Q: The target is an acylphosphatase from Lacrimispora, and the binder is a nanobody.

Target sequence: MKIKKMLKQIRNNYVIEQVRKINIPEFEPDKTMRYHIIFSGRVQRVGFRLEIEQLALRLKLTGWIKNLESGNVEMEIQGMKNKIDYLLEFMNSLKRIKISQMQKDIRTVLNQEEEFKII

Starting nanobody: EVQLVESGGGVVQPGGSLRLSCAASGFTLSDYPVYWYRQAAGIERELIAAIFTGGYLLYVDSVKGRFTISRDNSENTMYLQMNSLRAEDTGLYYCATWRWENGIPTADYWGQGTLVTVSS

Predicted complex (target, then binder):
Amino acid sequence: MKIKKMLKQIRNNYVIEQVRKINIPEFEPDKTMRYHIIFSGRVQRVGFRLEIEQLALRLKLTGWIKNLESGNVEMEIQGMKNKIDYLLEFMNSLKRIKISQMQKDIRTVLNQEEEFKII
Amino acid sequence: EVQLVESGGGVVQPGGSLRLSCAASGFTLSDYPVYWYRQAAGIERELIAAIFTGGYLLYVDSVKGRFTISRDNSENTMYLQMNSLRAEDTGLYYCATWRWENGIPTADYWGQGTLVTVSS
């Protein structure tokens, strides 16, 4: 129990540091979109939600992300389409995480969402 | 069959430059995100730069301003221009991509790597 907590904290610190090291490019203006996404694969207990949260903060994207009992991860994410695409391509570059399926659907944009939350 | 072949590695003095190439066959390079990774002795492979499908670039802090990733679509080749090289840049350099189906990576493809040695 305590060993798993320590390993989780070491992983979390690694994730935060790796996201801080990314040099985010300048993005051209793009349309605002909202997506609902279900991720399948090795996506729980690997720092997935934390890494998305940290990157979404840097990209100024809003929404939420949560683990499902199925082992999948569910997310709604909103902001400029090019930034959302960048985030998803970055998440696919990570060796620690393996997304085996992504179901993505468009949702109505929310006018007053100001943060990205792990729920 | 998908193949990636790196070239351009060699021995160079600190402060020098090298240009690495990643030639792709079996797919169109511009349709996929393509990455440069580096592996120093005793260290896990680390991502250092990428060019994504939208043309957006990623660099990690340790190489920003010194390394430039680019792509020549007519030659189906990605490049990594490395300037102001340092001893800590020594390592095996790989290019990589992922096979994508319906927006999901289904397989990873790696080159064999090209060795860069920075020493006096």

Where do they meet?

A: The site centres on a target helix carrying Tyr86, Glu89, Phe90, Asn92 and Ser93, flanked by the loop from Ile22 to Glu28 and the strand from Ser100 to Met102. The nanobody's CDR2 covers the helix and that loop, while CDR3 sits near the helix's end. Numbering is sequential along each chain, with no antibody scheme. All structures and outcomes here are computed, not measured.

Q: What happens with lysine in place of the binder's Thr53 and methionine in place of Tyr56?

A: The modelled interaction gets weaker than at the start. In CDR2, Thr53 hydrogen-bonds to target Glu89, while Tyr56 rests against target Pro25, Phe27 and Tyr86 and hydrogen-bonds to Asn82. Lysine might seem a natural partner for glutamate, but this design has no reliable placement, so its contacts are unknown.

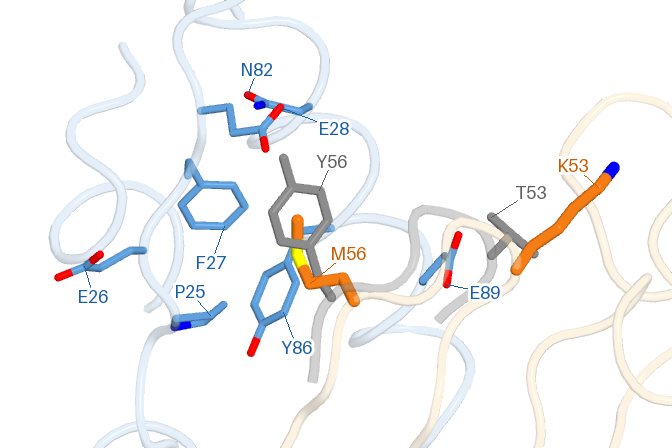
Lysine in place of Thr53 and methionine in place of Tyr56, old side chains gray and new orange, with target Phe27, Tyr86 and Glu89 in blue. Throughout, dashed lines are the polar contacts of just the one model drawn; a bond that most other predictions lack is treated as absent in the text.

Q: And tyrosine in place of Thr53, with isoleucine in place of Tyr56?

A: This pair weakens the modelled interaction too, and leaves the binder's position uncertain. Tyrosine may be too bulky beside target Glu89, and isoleucine lacks the ring and hydroxyl that Tyr56 uses. Either swap could be responsible.

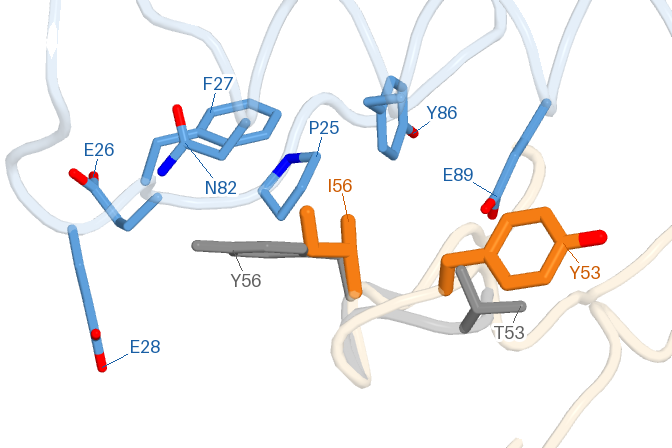
Tyrosine in place of Thr53 and isoleucine in place of Tyr56, overlaid on the earlier pose near target Phe27 and Glu89.

Q: What about tryptophan in place of Pro105, in CDR3?

A: The modelled interaction gets much stronger, making this the best design so far. Proline only grazes target Asn92 and Ile99, whereas tryptophan lies against target Met102 and forms a backbone hydrogen bond with it. A broad ring plausibly suits that nonpolar side chain.

The binder also shifts. Its Leu47, Trp98 and Trp100 gain contact with target Ser93, Met102 and Lys104, respectively. Its Tyr37 and Tyr56 lose their hydrogen bonds to target Ser93 and Asn82, and its Leu58 leaves target Ile22.

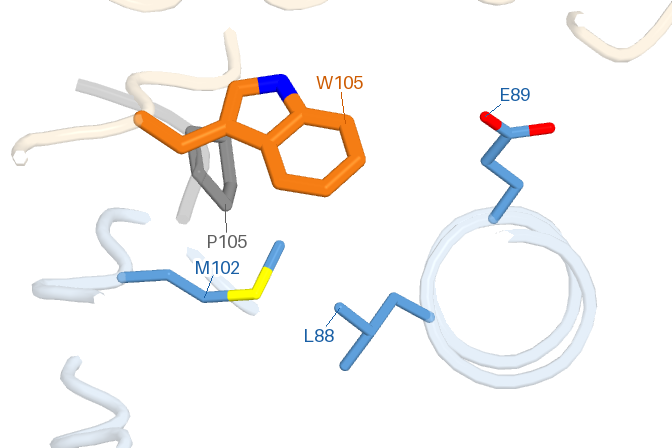
Tryptophan in place of Pro105 near target Leu88, Glu89 and Met102, with the old binder overlaid on the new pose.

Q: Keeping Trp105, what does asparagine in place of Phe52 do?

A: It makes the modelled interaction much weaker. Phe52, in CDR2, lies across target Tyr86, Glu89 and Phe90, and with asparagine no dependable arrangement emerges. A small polar amide probably cannot cover this largely aromatic patch.

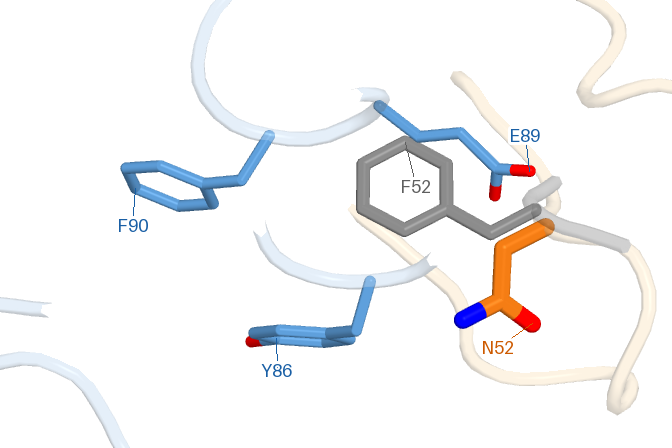
Asparagine in place of Phe52, overlaid on the earlier pose beside target Tyr86, Glu89 and Phe90.

Q: How about proline in place of Phe52 and arginine in place of Trp98?

A: The modelled interaction weakens sharply, and the binder cannot be placed with confidence. Besides Phe52's ring, this removes a CDR3 ring that touches target Asn92 and Met102. Proline may distort the backbone and arginine adds a charge, but their effects cannot be separated.

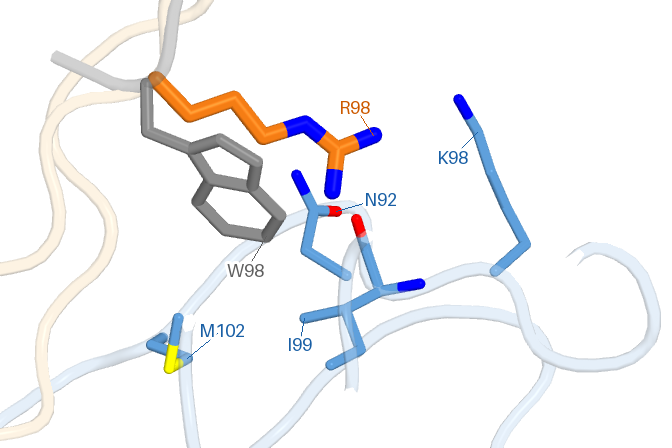
Arginine in place of Trp98, overlaid on the earlier pose near target Asn92, Ile99 and Met102.

Q: What comes of tryptophan in place of Tyr35 and phenylalanine in place of Trp105?

A: A much weaker modelled interaction. In CDR1, Trp35 still touches target Ser93 but loses tyrosine's hydrogen bond to the backbone of target Glu89. Phe105 settles against target Ser100, giving up the packing and backbone bond with Met102. Staying aromatic does not preserve either residue's role.

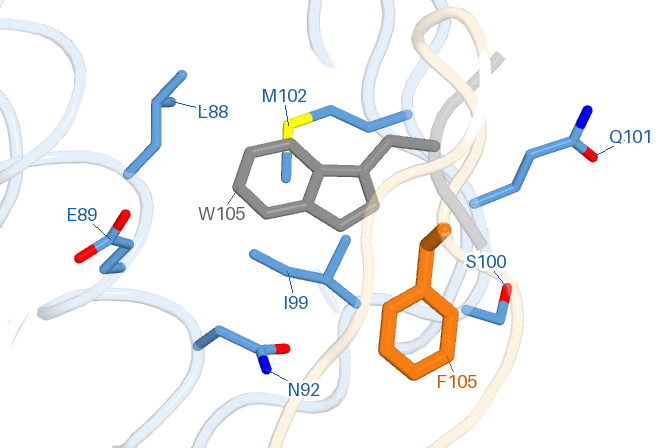
Phenylalanine in place of Trp105, with target Asn92, Ser100 and Met102.

Q: And glutamine in place of Phe52?

A: Again the modelled interaction gets much weaker, with no trustworthy pose. Glutamine is longer than asparagine but still polar, which suggests that reach alone cannot replace a ring against target Tyr86 and Phe90.

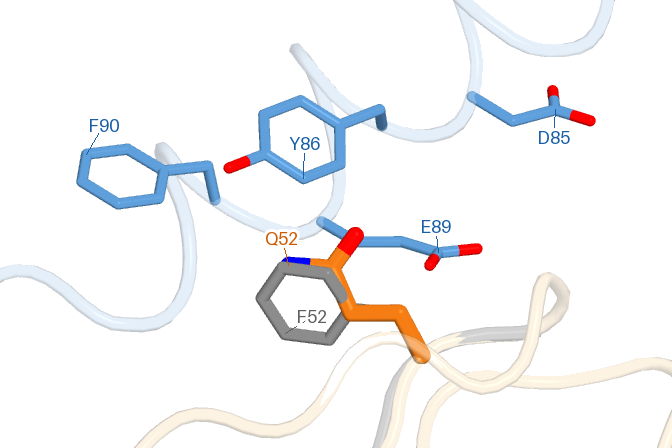
Glutamine in place of Phe52, overlaid on the earlier pose beside target Tyr86, Glu89 and Phe90.

Q: What about phenylalanine in place of Trp98, with proline in place of Trp105?

A: The modelled interaction gets stronger, and this becomes the best design so far. Trp98 presses on target Asn92 and Met102, whereas Phe98 only brushes target Asn92, Ser93 and Lys95. The restored Pro105 meets target Ser100 instead of Met102.

The pose shifts. The binder's Tyr37 and Tyr56 gain hydrogen bonds to the backbones of target Ser93 and Glu28, and its Leu47 reaches target Phe90, while its Trp100 and Gly103 let go of target Lys104. Phe98's own contacts do not explain the gain; perhaps the smaller ring lets its neighbours settle better.

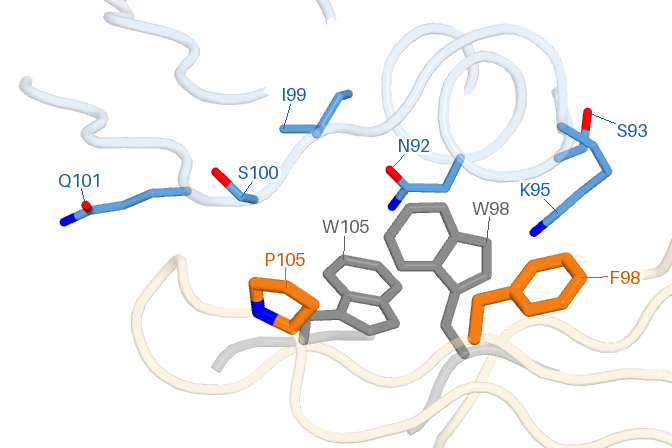
Phenylalanine in place of Trp98 and proline in place of Trp105 near target Asn92 and Ser100, with the old binder overlaid on the new pose.

Q: With Phe98 and Pro105 carried forward, what does serine in place of Thr53 do?

A: It weakens the modelled interaction. Serine keeps the backbone and side-chain hydrogen bonds to target Glu89 but loses the packing against it. Threonine's extra methyl group therefore seems to contribute a useful close fit.

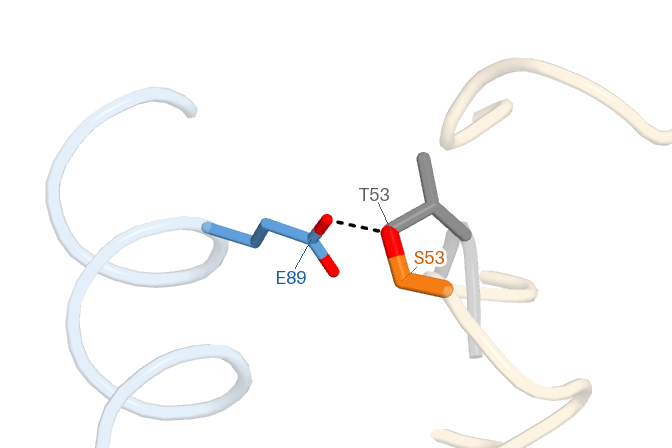
Serine in place of Thr53, beside target Glu89.

Q: And lysine in place of Trp100, with tryptophan in place of Pro105?

A: The modelled interaction becomes much weaker. The binder's Trp100 spans target Asn92, Ile99 and Met102, while lysine finds no lasting partner. Trp105 touches target Asn92, Ser100 and Met102, but the binder's Leu57 loses a hydrogen bond to target Tyr86, as do its Tyr59 and Asp61 to target Asn23. Losing Trp100's ring is a plausible cause, though Trp105 may also fit differently alongside Phe98.

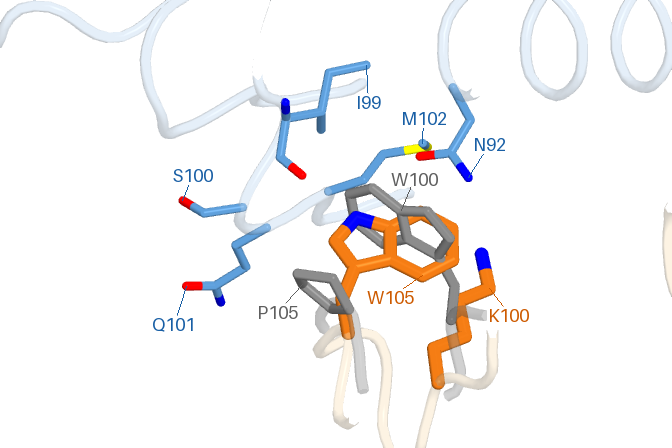
Lysine in place of Trp100 and tryptophan in place of Pro105, with target Asn92, Ile99, Ser100 and Met102.

Q: How does asparagine in place of Tyr59 fare?

A: The modelled interaction gets weaker. This CDR2 position hydrogen-bonds to target Asn23 through its backbone, and asparagine keeps those bonds, so the contacts do not explain the result. The ring might help support the nanobody's own structure.

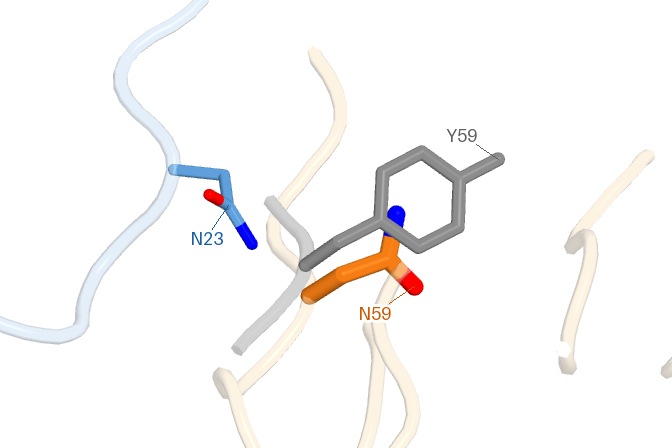
Asparagine in place of Tyr59, beside target Asn23.

Q: What about alanine in place of Tyr56 and methionine in place of Gly103?

A: Together they weaken the modelled interaction greatly, leaving no clear placement. In the best design so far, Tyr56 nestles among target Pro25, Phe27, Asn82 and Tyr86, with hydrogen bonds to Asn82 and the Glu28 backbone. Alanine is too short to do all that. Gly103, in CDR3, pairs backbone to backbone with target Met102, which an added side chain could hinder.

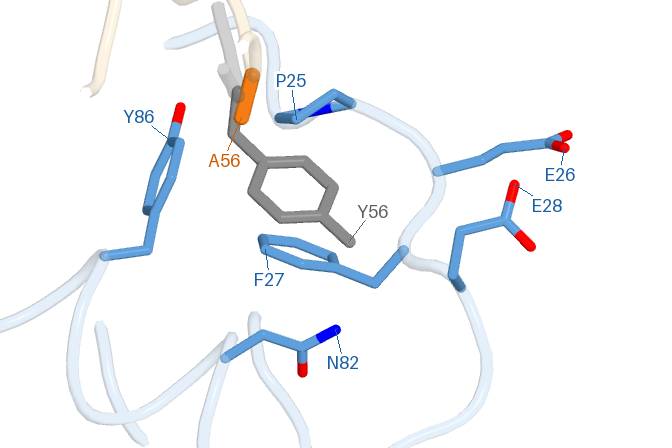
Alanine in place of Tyr56, overlaid on the earlier pose near target Pro25, Phe27, Asn82 and Tyr86.

Q: And histidine in place of Phe52, with phenylalanine in place of Tyr56?

A: The modelled interaction is much weaker, and the pose is unresolved. Both swaps keep a ring, but histidine brings polarity to target Tyr86 and Phe90, and phenylalanine has no hydroxyl to offer target Glu28 or Asn82. Either change, or both, could matter.

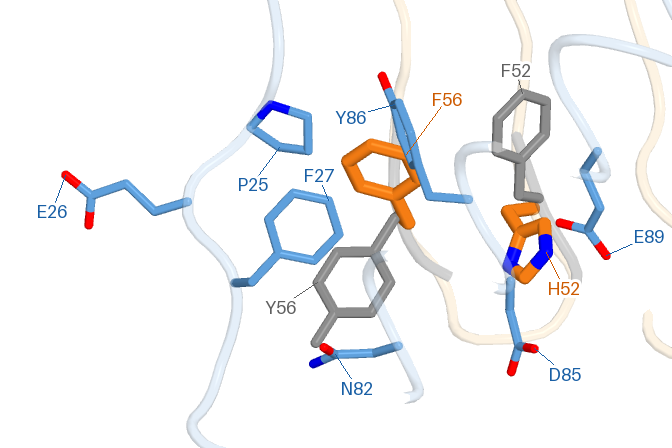
Histidine in place of Phe52 and phenylalanine in place of Tyr56, overlaid on the earlier pose near target Asn82, Tyr86 and Glu89.

Q: What follows from leucine in place of Tyr56 and proline in place of Gly103?

A: A large weakening of the modelled interaction, with no reliable new contacts to read. Leucine is nonpolar but lacks tyrosine's flat face and hydroxyl. Proline restricts the backbone and has no amide hydrogen, so it could upset the pairing with target Met102.

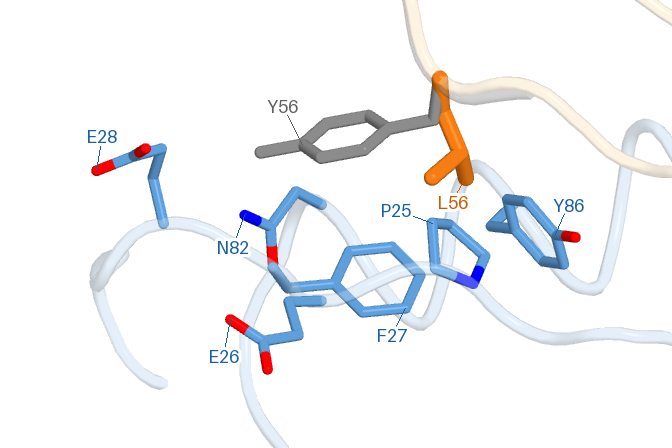
Leucine in place of Tyr56, overlaid on the earlier pose near target Pro25, Phe27 and Tyr86.

Q: How about glycine in place of Leu57 and phenylalanine in place of Leu58?

A: The modelled interaction gets far weaker, and where the binder sits is unclear. In CDR2, Leu57's backbone hydrogen-bonds to target Tyr86, and Leu58 fits among target Ile22, Tyr86 and Phe90. Glycine may loosen this segment, while phenylalanine may crowd the space leucine fills.

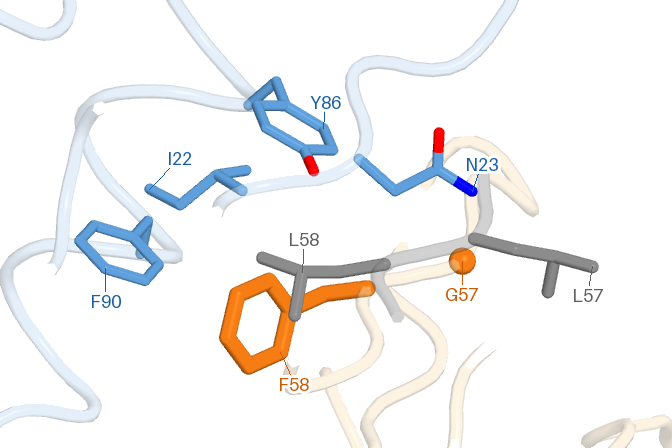
Glycine in place of Leu57 and phenylalanine in place of Leu58, with target Ile22, Tyr86 and Phe90.

Q: And valine in place of Leu58, with phenylalanine in place of Trp100?

A: This design has a much weaker modelled interaction and no convincing pose. Both side chains stay nonpolar but shrink. Valine may fall short of target Ile22 and Phe90, and phenylalanine may cover less of target Asn92, Ile99 and Met102.

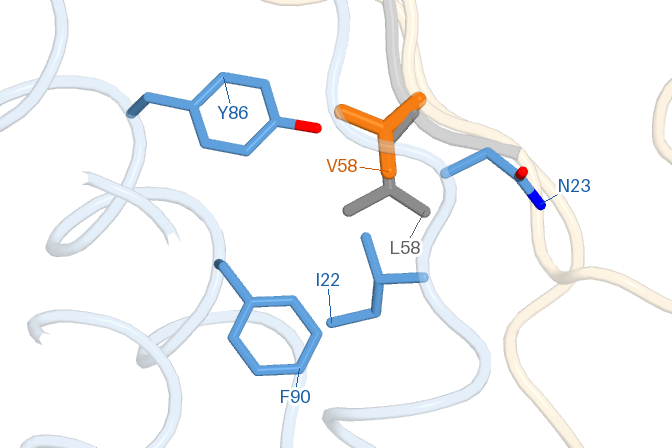
Valine in place of Leu58, overlaid on the earlier pose near target Ile22, Tyr86 and Phe90.

Q: What about serine in place of Tyr35 and phenylalanine in place of Leu58?

A: The modelled interaction weakens greatly, and the arrangement is again uncertain. Serine probably cannot reach target Glu89 and Ser93 as Tyr35 does, and phenylalanine may be too bulky beside target Tyr86 and Phe90. Neither swap appears alone, so the cause stays open.

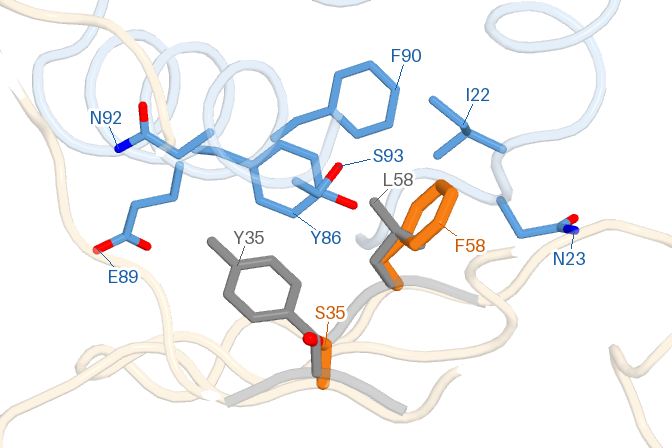
Serine in place of Tyr35 and phenylalanine in place of Leu58, overlaid on the earlier pose near target Glu89, Phe90 and Ser93.

Q: Which design is best overall?

A: The one with phenylalanine in place of Trp98 and proline restored at 105. Phe98 is its only difference from the start, so that swap accounts for its much stronger modelled interaction relative to the starting design. The predicted interface is moderately confident.

Its sequence: EVQLVESGGGVVQPGGSLRLSCAASGFTLSDYPVYWYRQAAGIERELIAAIFTGGYLLYVDSVKGRFTISRDNSENTMYLQMNSLRAEDTGLYYCATFRWENGIPTADYWGQGTLVTVSS

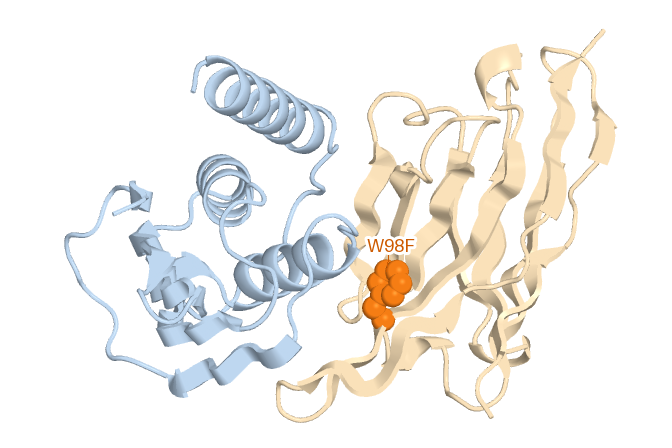
The whole final complex, target pale blue and binder pale orange, with the side chain that differs from the start as orange spheres.

Q: What does this target want from a binder?

A: The predictions favor a CDR2 that fits closely against the helix and neighbouring loop. Single swaps support aromatic Phe52 over target Tyr86 and Phe90, Thr53 for both packing and hydrogen bonding at target Glu89, and Tyr59 for less clear reasons. Paired swaps suggest, less firmly, keeping the binder's Tyr35 and Tyr56 with ring and hydroxyl intact, a mid-sized nonpolar Leu58, a broad Trp100 and a flexible Gly103.

In CDR3, the predictions favor Phe98 with Pro105, although tryptophan at 105 helps when Trp98 is present. The best design also retains a salt bridge from its Asp108 to target Lys95. The predictions argue against polar amides at binder position 52, and against assuming that a similar side chain will serve, since even losing Thr53's methyl group weakens the modelled interaction.